A lone glutamate sits among lysines and an arginine on the helix of small ubiquitin-related modifier 3-like, the target of this nanobody. All structures here are computed, and each outcome reflects a calculated assessment of the interface rather than a measurement.

Target sequence: MSEDKPKEGVKTENDHINLKVAGQDGSVVQFKIKRHTPLSKLMKAYCERQGLSIRQIRFRFDGQPINETDTPAQLEMEDEDTIDVFQQQTGGSC

Starting nanobody: QVQLQESGGGLVQAGGSLRLSCTTSGFLASIREYSWFRQAPGEEREFVGAISDVYDIEYYADSVKGRFTISRDNAKNTFYLQMNSLKTEDTAVYYCAAYGYDRRLGGYYRYWGQGTQVTVSS

The predicted pose of the binder on its target:
């Protein structure tokens, strides 16, 4: 069963991927992370850099929410893929 | 006292490469982020890129896409900005910065270098 894996043992040791994080204001930040790094780390770094609370924004890839444990490998992201950032609509008073 | 010192700036032709260094010293023992900024004349200081020590992630402004790389040498308390495929638009004063916990002041602070001039000629 392990023989069905892609050739991970012979692939290049460069397991990094470049991702773009696009804000609604038109800003773009490029991240270089390992393909197995949880995207929560990217989201936290983005929030720290931008001065935002992670509770106030949402991250989406291909229109789908990104979960804290998702990795670029799990979502089958490719180099130069874009993550979109949106304000969370439920952050204000109901 | 926390100090950052840039080096490696200078004059380079368009299409060329240059590597900037930033050496850190002082009591900034818990660094969370190493970063580079730049400022062209008459412009606001612009983020270039950073490497997060906490998250083990690199991130960059779109304007330097695929041309600039940040790296660290933990043994030398030094981090670098490798600039490739330089353009005249990259001409600026480049500043390094470190963000971290300062045990003497009891909080998180960002410390800046004094800047190094990079000039890209056509």
């Amino acid at each position: 069963m392990s023989e069905d894996k892609p050739k991970e043992g012979v692939k290049t040791e460069n397991d990094h991927i470049n991702l773009k994080v696009a804000g609604q204001d038109g800003s773009v930040v490029q991240f270089k992370i390992k393909r197995h790094t949880p995207l929560s780390k990217l989201m936290k770094a983005y929030c720290e850099r931008q001065g935002l609370s992670i509770r106030q924004i949402r991250f989406r890839f291909d229109g789908q929410p990104i979960n804290e444990t998702d990795t670029p490998a799990q979502l089958e992201m490719e180099d130069e893929d874009t993550i979109d950032v949106f304000q969370q609509q439920t952050g204000g008073s109901c | 006292q926390v100090q950052l010192q840039e080096s490696g700036g200078g004059l380079v032709q368009a299409g060329g490469s240059l590597r900037l260094s930033c050496t850190t010293s002082g009591f900034l023992a818990s660094i969370r982020e190493y970063s580079w900024f730049r400022q062209a004349p008459g412009e606001e200081r612009e983020f270039v890129g950073a490497i997060s020590d906490v998250y083990d992630i690199e991130y960059y402004a779109d304007s330097v896409k695929g041309r600039f790389t940040i790296s660290r040498d933990n043994a030398k308390n030094t981090f670098y900005l490798q600039m490739n495929s330089l353009k005249t638009e990259d001409t600026a004063v480049y500043y390094c910065a470190a963000y971290g916990y300062d045990r003497r002041l009891g909080g998180y602070y960002r410390y800046w270098g004094q800047g190094t001039q990079v000039t890209v000629s056509s």

Numbering runs sequentially along each chain, not by an antibody scheme. Each variant carries substitutions in the nanobody's binding loops (CDR1 to CDR3) and is compared with its parent, the best design so far. The starting nanobody has no reliable pose on the target, so its contacts are unknown.

What happens when p.Arg32Leu in CDR1 and p.Asp56Asn in CDR2 each remove a charge? Predicted affinity falls. The variant cannot be placed reliably either, so no contact explains the loss, and the starting design remains the parent.

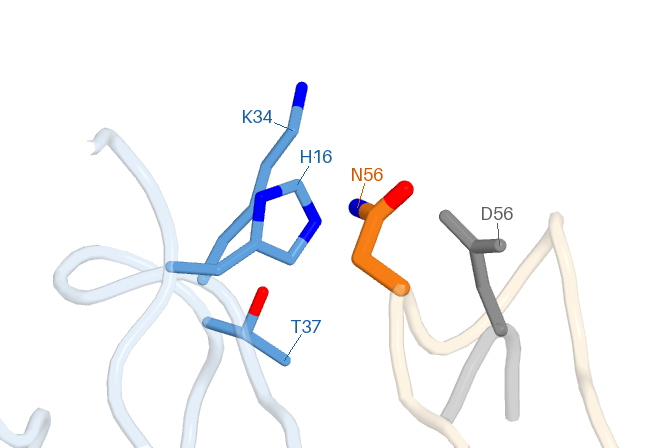
The p.Asp56Asn site, with the old side chain in gray, the new one in orange, and target His16, Lys34 and Thr37 in blue. Here and below, any dashes link polar atoms that lie close in one sampled model; the description keeps to bonds found in a majority of the models.

How does p.Tyr55Leu, trading an aromatic ring in CDR2 for a branched aliphatic side chain, affect the design? It is predicted to weaken binding. The ring or its hydroxyl may be useful, though the pose is too uncertain to say how.

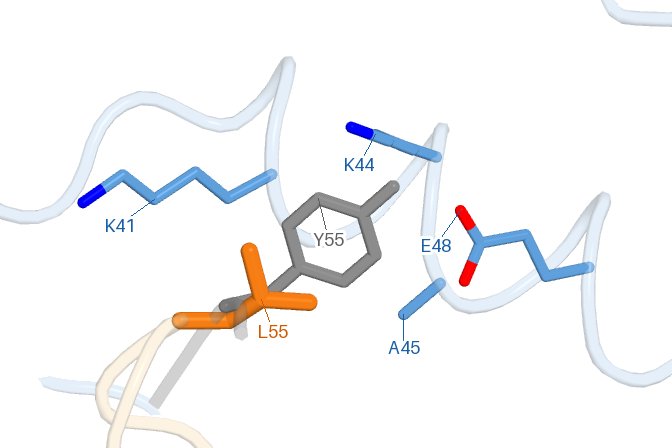
The p.Tyr55Leu site with target Lys41, Lys44, Ala45 and Glu48.

What follows from shortening a CDR1 acid with p.Glu33Asp while removing a CDR2 ring with p.Tyr59Val? Predicted affinity falls. There are no dependable contacts to inspect, and either substitution could be responsible.

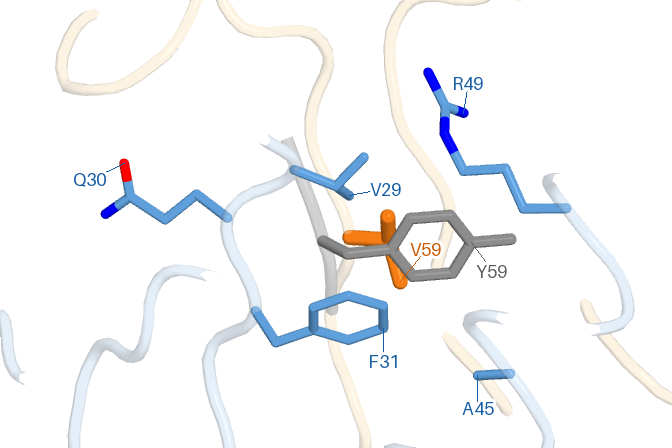
The p.Tyr59Val site with target Val29, Gln30, Phe31, Ala45 and Arg49.

What if p.Tyr55Leu is paired with p.Ile57Thr, which makes a nearby CDR2 side chain smaller and more polar? The pair is predicted to weaken binding, and the pose stays unresolved. Since the leucine is unfavorable alone, the threonine's own effect is unclear.

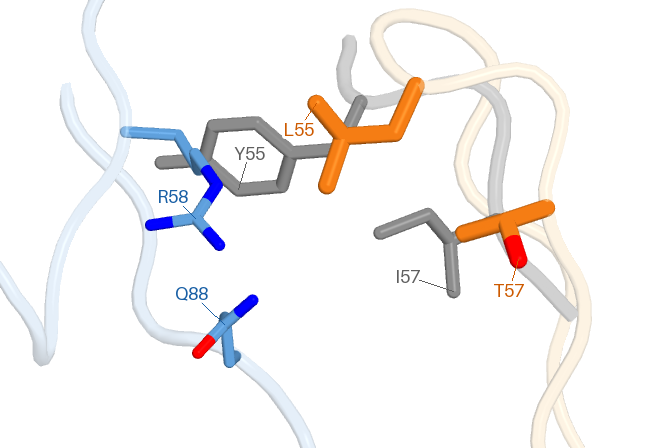
The p.Tyr55Leu and p.Ile57Thr sites with target Arg58 and Gln88, the parent overlaid on the variant's pose.

How does CDR1 take p.Arg32Lys, which keeps a positive charge, together with p.Glu33Gly, which removes an acidic side chain? Predicted affinity falls. Glycine might loosen the loop, but no trustworthy pose supports that guess.

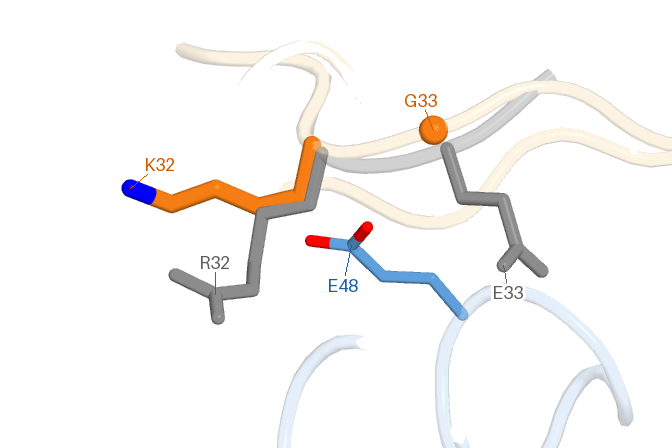
The p.Arg32Lys and p.Glu33Gly sites with target Glu48, the parent overlaid on the variant's pose.

What if the same two positions become neutral and polar through p.Arg32Ser and p.Glu33Gln? Binding is predicted to weaken, again without a settled pose. Every variant so far that replaces binder Arg32 fares worse, although none changes it alone.

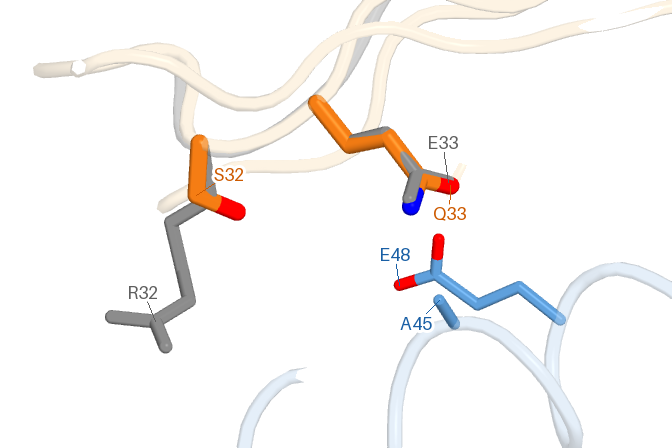
The p.Arg32Ser and p.Glu33Gln sites with target Ala45 and Glu48, the parent overlaid on the variant's pose.

What comes of p.Glu58Asp, a shorter acid in CDR2, alongside p.Arg110Tyr, a ring in place of a CDR3 charge? Predicted affinity falls, for reasons the uncertain placement leaves open. The parent is still the starting design.

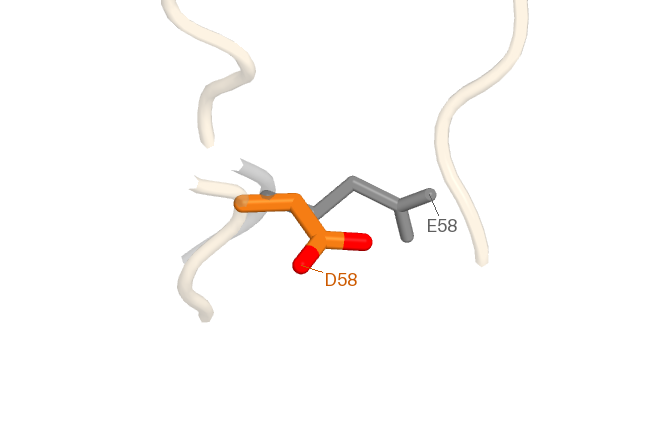
The p.Glu58Asp site, with no target residue near enough to draw.

What is the effect of p.Glu58Val and p.Tyr59Glu, which move an acid one step along CDR2 and remove a ring? They are predicted to weaken binding. No reliable contacts explain this, but both variants lacking binder Tyr59 do worse, which tentatively suggests a role for it.

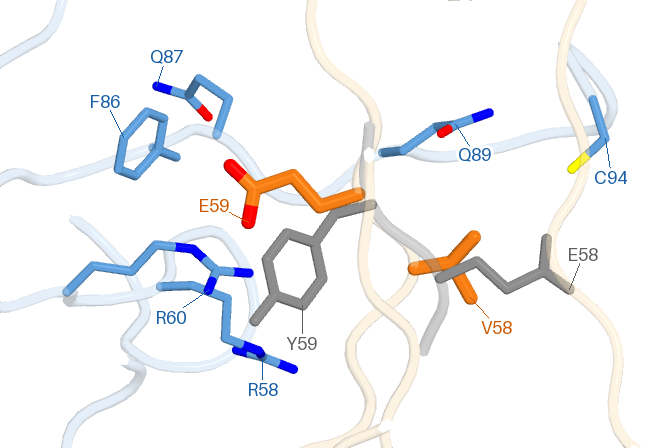
The p.Glu58Val and p.Tyr59Glu sites with target Arg58, Arg60, Phe86, Gln87, Gln89 and Cys94.

What happens when p.Glu33Asp in CDR1 and p.Ile57Val in CDR2 each trim a side chain by one carbon? Predicted affinity rises sharply, and this variant becomes the parent.

A credible pose now emerges. Binder Val57 rests against target Phe31 and Ile33, hydrophobic residues on a strand beside the helix, where valine may fit more easily than isoleucine. Binder Asp33 lies near target Glu48, a meeting of like charges with no obvious benefit. That makes valine the more plausible contributor, especially as p.Glu33Asp also appears in an unfavorable pair, but neither substitution is tested alone.

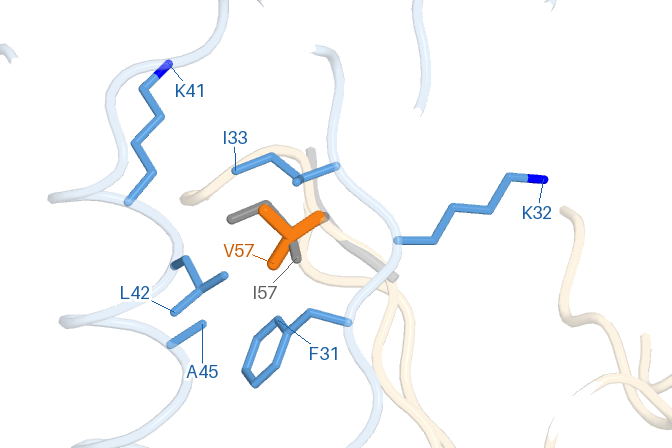
The p.Ile57Val site with target Phe31, Lys32, Ile33, Lys41, Leu42 and Ala45.

What does p.Asp53Leu do at a CDR2 position where the aspartate makes no consistent contact with the target? It is predicted to strengthen binding and is carried forward. The leucine finds no regular partner either, so contacts do not explain the gain. Losing a negative charge or altering the loop's preferred shape might help indirectly.

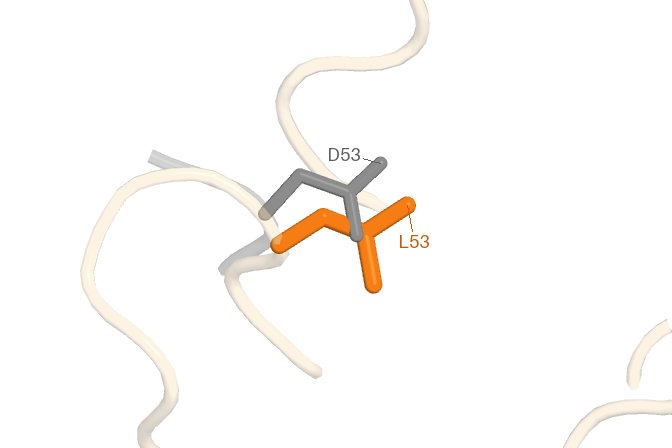
The p.Asp53Leu site, with no target residue near enough to draw.

What about p.Leu53Glu with p.Glu58Asp in CDR2, given that binder Leu53 has no lasting target contact, while binder Glu58 lies against target Lys32 and shares a backbone hydrogen bond with it? Predicted affinity falls steeply, and the parent stays.

Binder Asp58 keeps the backbone bond but loses the packing, and Glu53 gains no steady partner. Binder Asp33 also no longer sits close to target Glu48. The shorter reach at position 58, the return of an acid at position 53, or both could account for the loss.

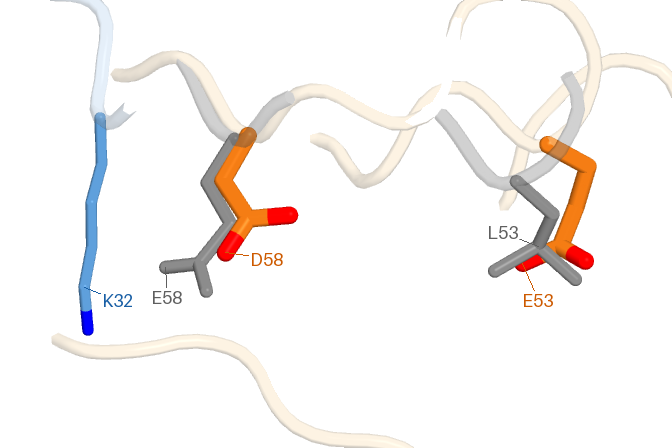
The p.Leu53Glu and p.Glu58Asp sites with target Lys32.

How do p.Tyr55Val and p.Tyr59Phe fare in CDR2, where Tyr55 lies along target Lys41, Lys44, Ala45 and Glu48, and Tyr59 meets target Val29, Phe31 and Arg49? They are predicted to weaken binding greatly, and the pose becomes unreliable. Valine probably cannot cover the helix as tyrosine does, in keeping with the earlier leucine result, though the missing hydroxyl at position 59 may also matter.

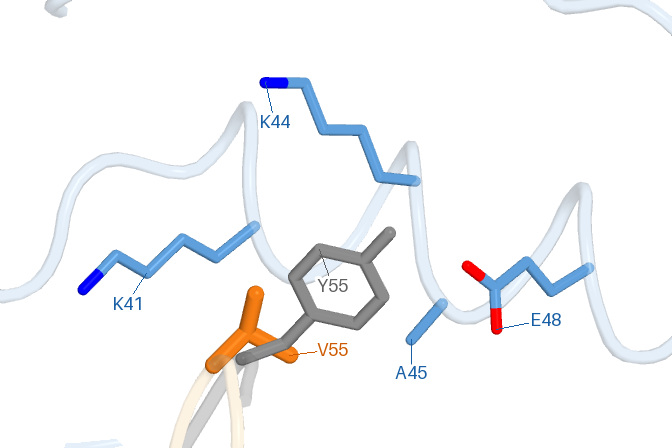
The p.Tyr55Val site with target Lys41, Lys44, Ala45 and Glu48, the variant overlaid on the parent's pose.

What does p.Ala29Ser do in CDR1, where the alanine has no regular target partner? Predicted affinity is essentially unchanged, and the parent keeps its alanine. Serine makes no consistent contact either, so its added hydroxyl presumably has little to act on.

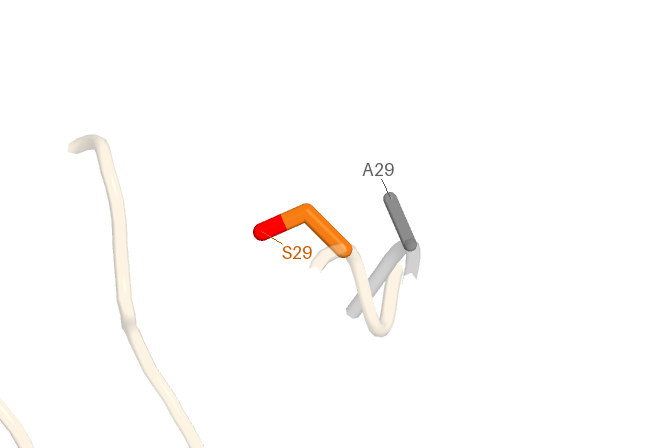
The p.Ala29Ser site, with no target residue near enough to draw.

What results from p.Ser30Gly in CDR1 and p.Tyr99Lys in CDR3, replacing two residues that do not steadily touch the target? Predicted affinity rises, and both substitutions pass into the parent.

Binder Lys99 forms a salt bridge with target Glu48, and binder Tyr108 now settles against that same glutamate. Gly30 makes no steady contact. A long, positive side chain reaching an exposed acid is a likely explanation, although an effect of glycine on the loop cannot be excluded.

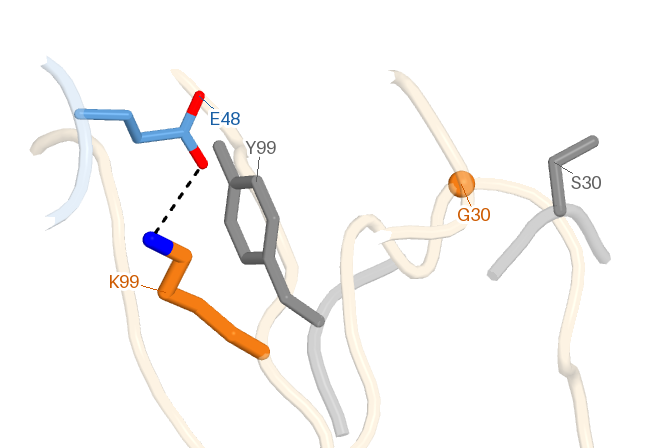
The p.Ser30Gly and p.Tyr99Lys sites with target Glu48.

What happens with p.Lys99Tyr and p.Tyr108Phe in CDR3, where the lysine pairs with target Glu48 and the tyrosine leans against it? Binding is predicted to weaken, so neither is kept.

Binder Tyr99 only grazes the glutamate, Phe108 has no persistent target contact, and binder Tyr55 loses a hydrogen bond to target Glu48. The contacts around this acid may support one another, but the lost charge and the lost hydroxyl cannot be weighed separately.

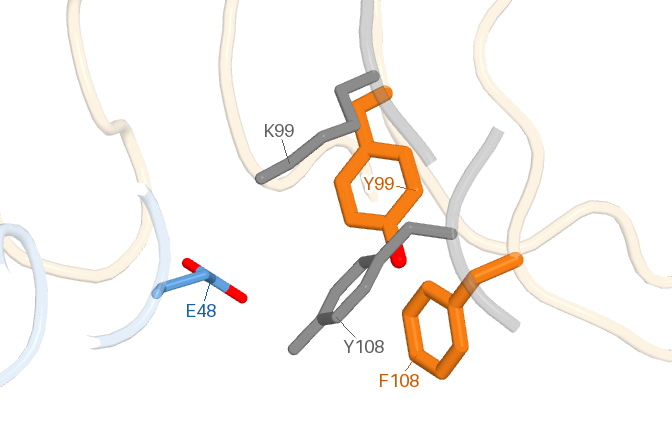
The p.Lys99Tyr and p.Tyr108Phe sites with target Glu48.

How does the design respond to p.Arg32Lys in CDR1 and p.Tyr108Arg in CDR3, when binder Arg32 forms a salt bridge with target Glu48 and Tyr108 presses against it? Predicted affinity falls sharply, and no dependable pose remains. Adding positive charge near this acid is apparently not enough. The reach and forked tip of arginine at position 32, the ring at position 108, or both may be needed.

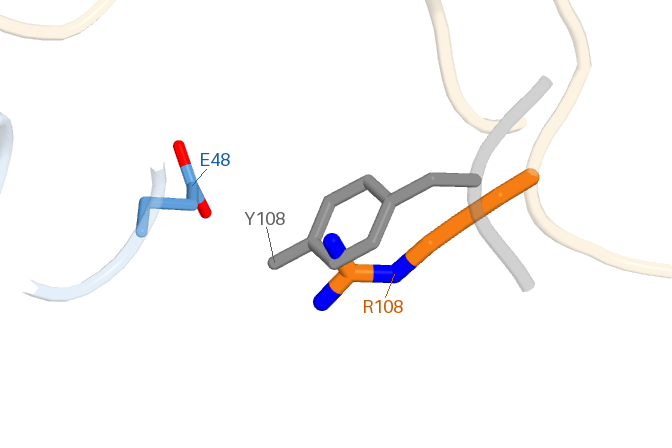
The p.Tyr108Arg site with target Glu48.

What does p.Tyr55Met do in CDR2, where the tyrosine covers target Lys41, Lys44, Ala45 and Glu48 and hydrogen-bonds to that glutamate? It is predicted to weaken binding severely, and the nanobody can no longer be placed with confidence. Like leucine and valine, methionine is hydrophobic but offers neither a flat ring nor a hydroxyl, suggesting that this stretch of helix favors one or both of those features.

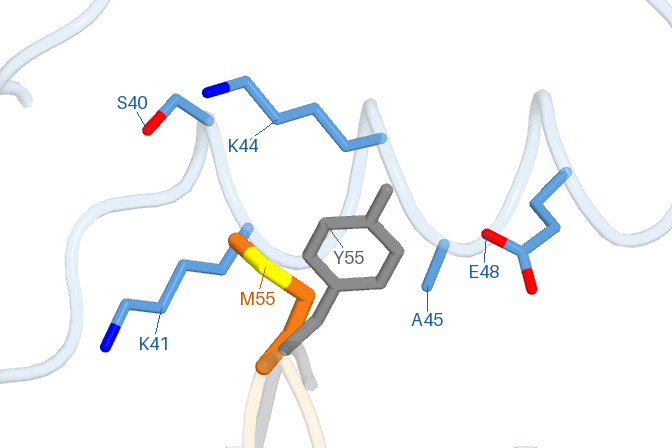
The p.Tyr55Met site with target Ser40, Lys41, Lys44, Ala45 and Glu48, the variant overlaid on the parent's pose.

The best design overall carries p.Ser30Gly, p.Glu33Asp, p.Asp53Leu, p.Ile57Val and p.Tyr99Lys. Its predicted affinity is far above that of the starting nanobody, and its interface is modelled with confidence.

Final sequence: QVQLQESGGGLVQAGGSLRLSCTTSGFLAGIRDYSWFRQAPGEEREFVGAISLVYDVEYYADSVKGRFTISRDNAKNTFYLQMNSLKTEDTAVYYCAAKGYDRRLGGYYRYWGQGTQVTVSS

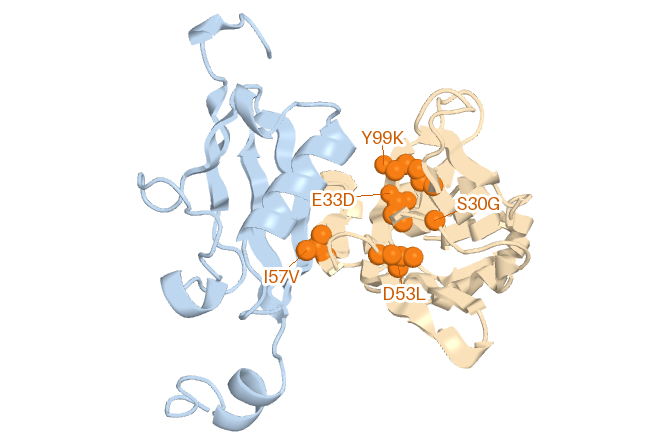
The whole final complex, with the target in pale blue, the binder in pale orange, and side chains that differ from the start as orange spheres.

The predictions favor a binder that engages both the target's strand and its neighboring helix. Along the strand, binder Glu58 and Tyr60 make backbone hydrogen bonds with target Lys32 and Gln30, respectively. A compact hydrophobic residue, binder Val57, suits target Phe31 and Ile33, while aromatic Tyr59 spans target Val29, Phe31 and Arg49. The nanobody's framework adds Phe47 against target Arg49 and Asp62 against target Val28, though no variant tests these.

On the helix, the favored arrangement centers on target Glu48, with salt bridges from binder Arg32 and Lys99, packing from Tyr108, and both packing and a hydrogen bond from Tyr55. The case for tyrosine at position 55 is the firmest, because single substitutions test it. Binder Asp33 is tolerated nearby despite its charge, and leucine is preferred to aspartate at position 53 without any steady contact.

The predictions argue against aliphatic replacements for binder Tyr55 and against an acid at position 53. Less certainly, since the evidence comes from paired substitutions, they also discourage shortening binder Glu58 or replacing its Arg32, Tyr59, Lys99 or Tyr108.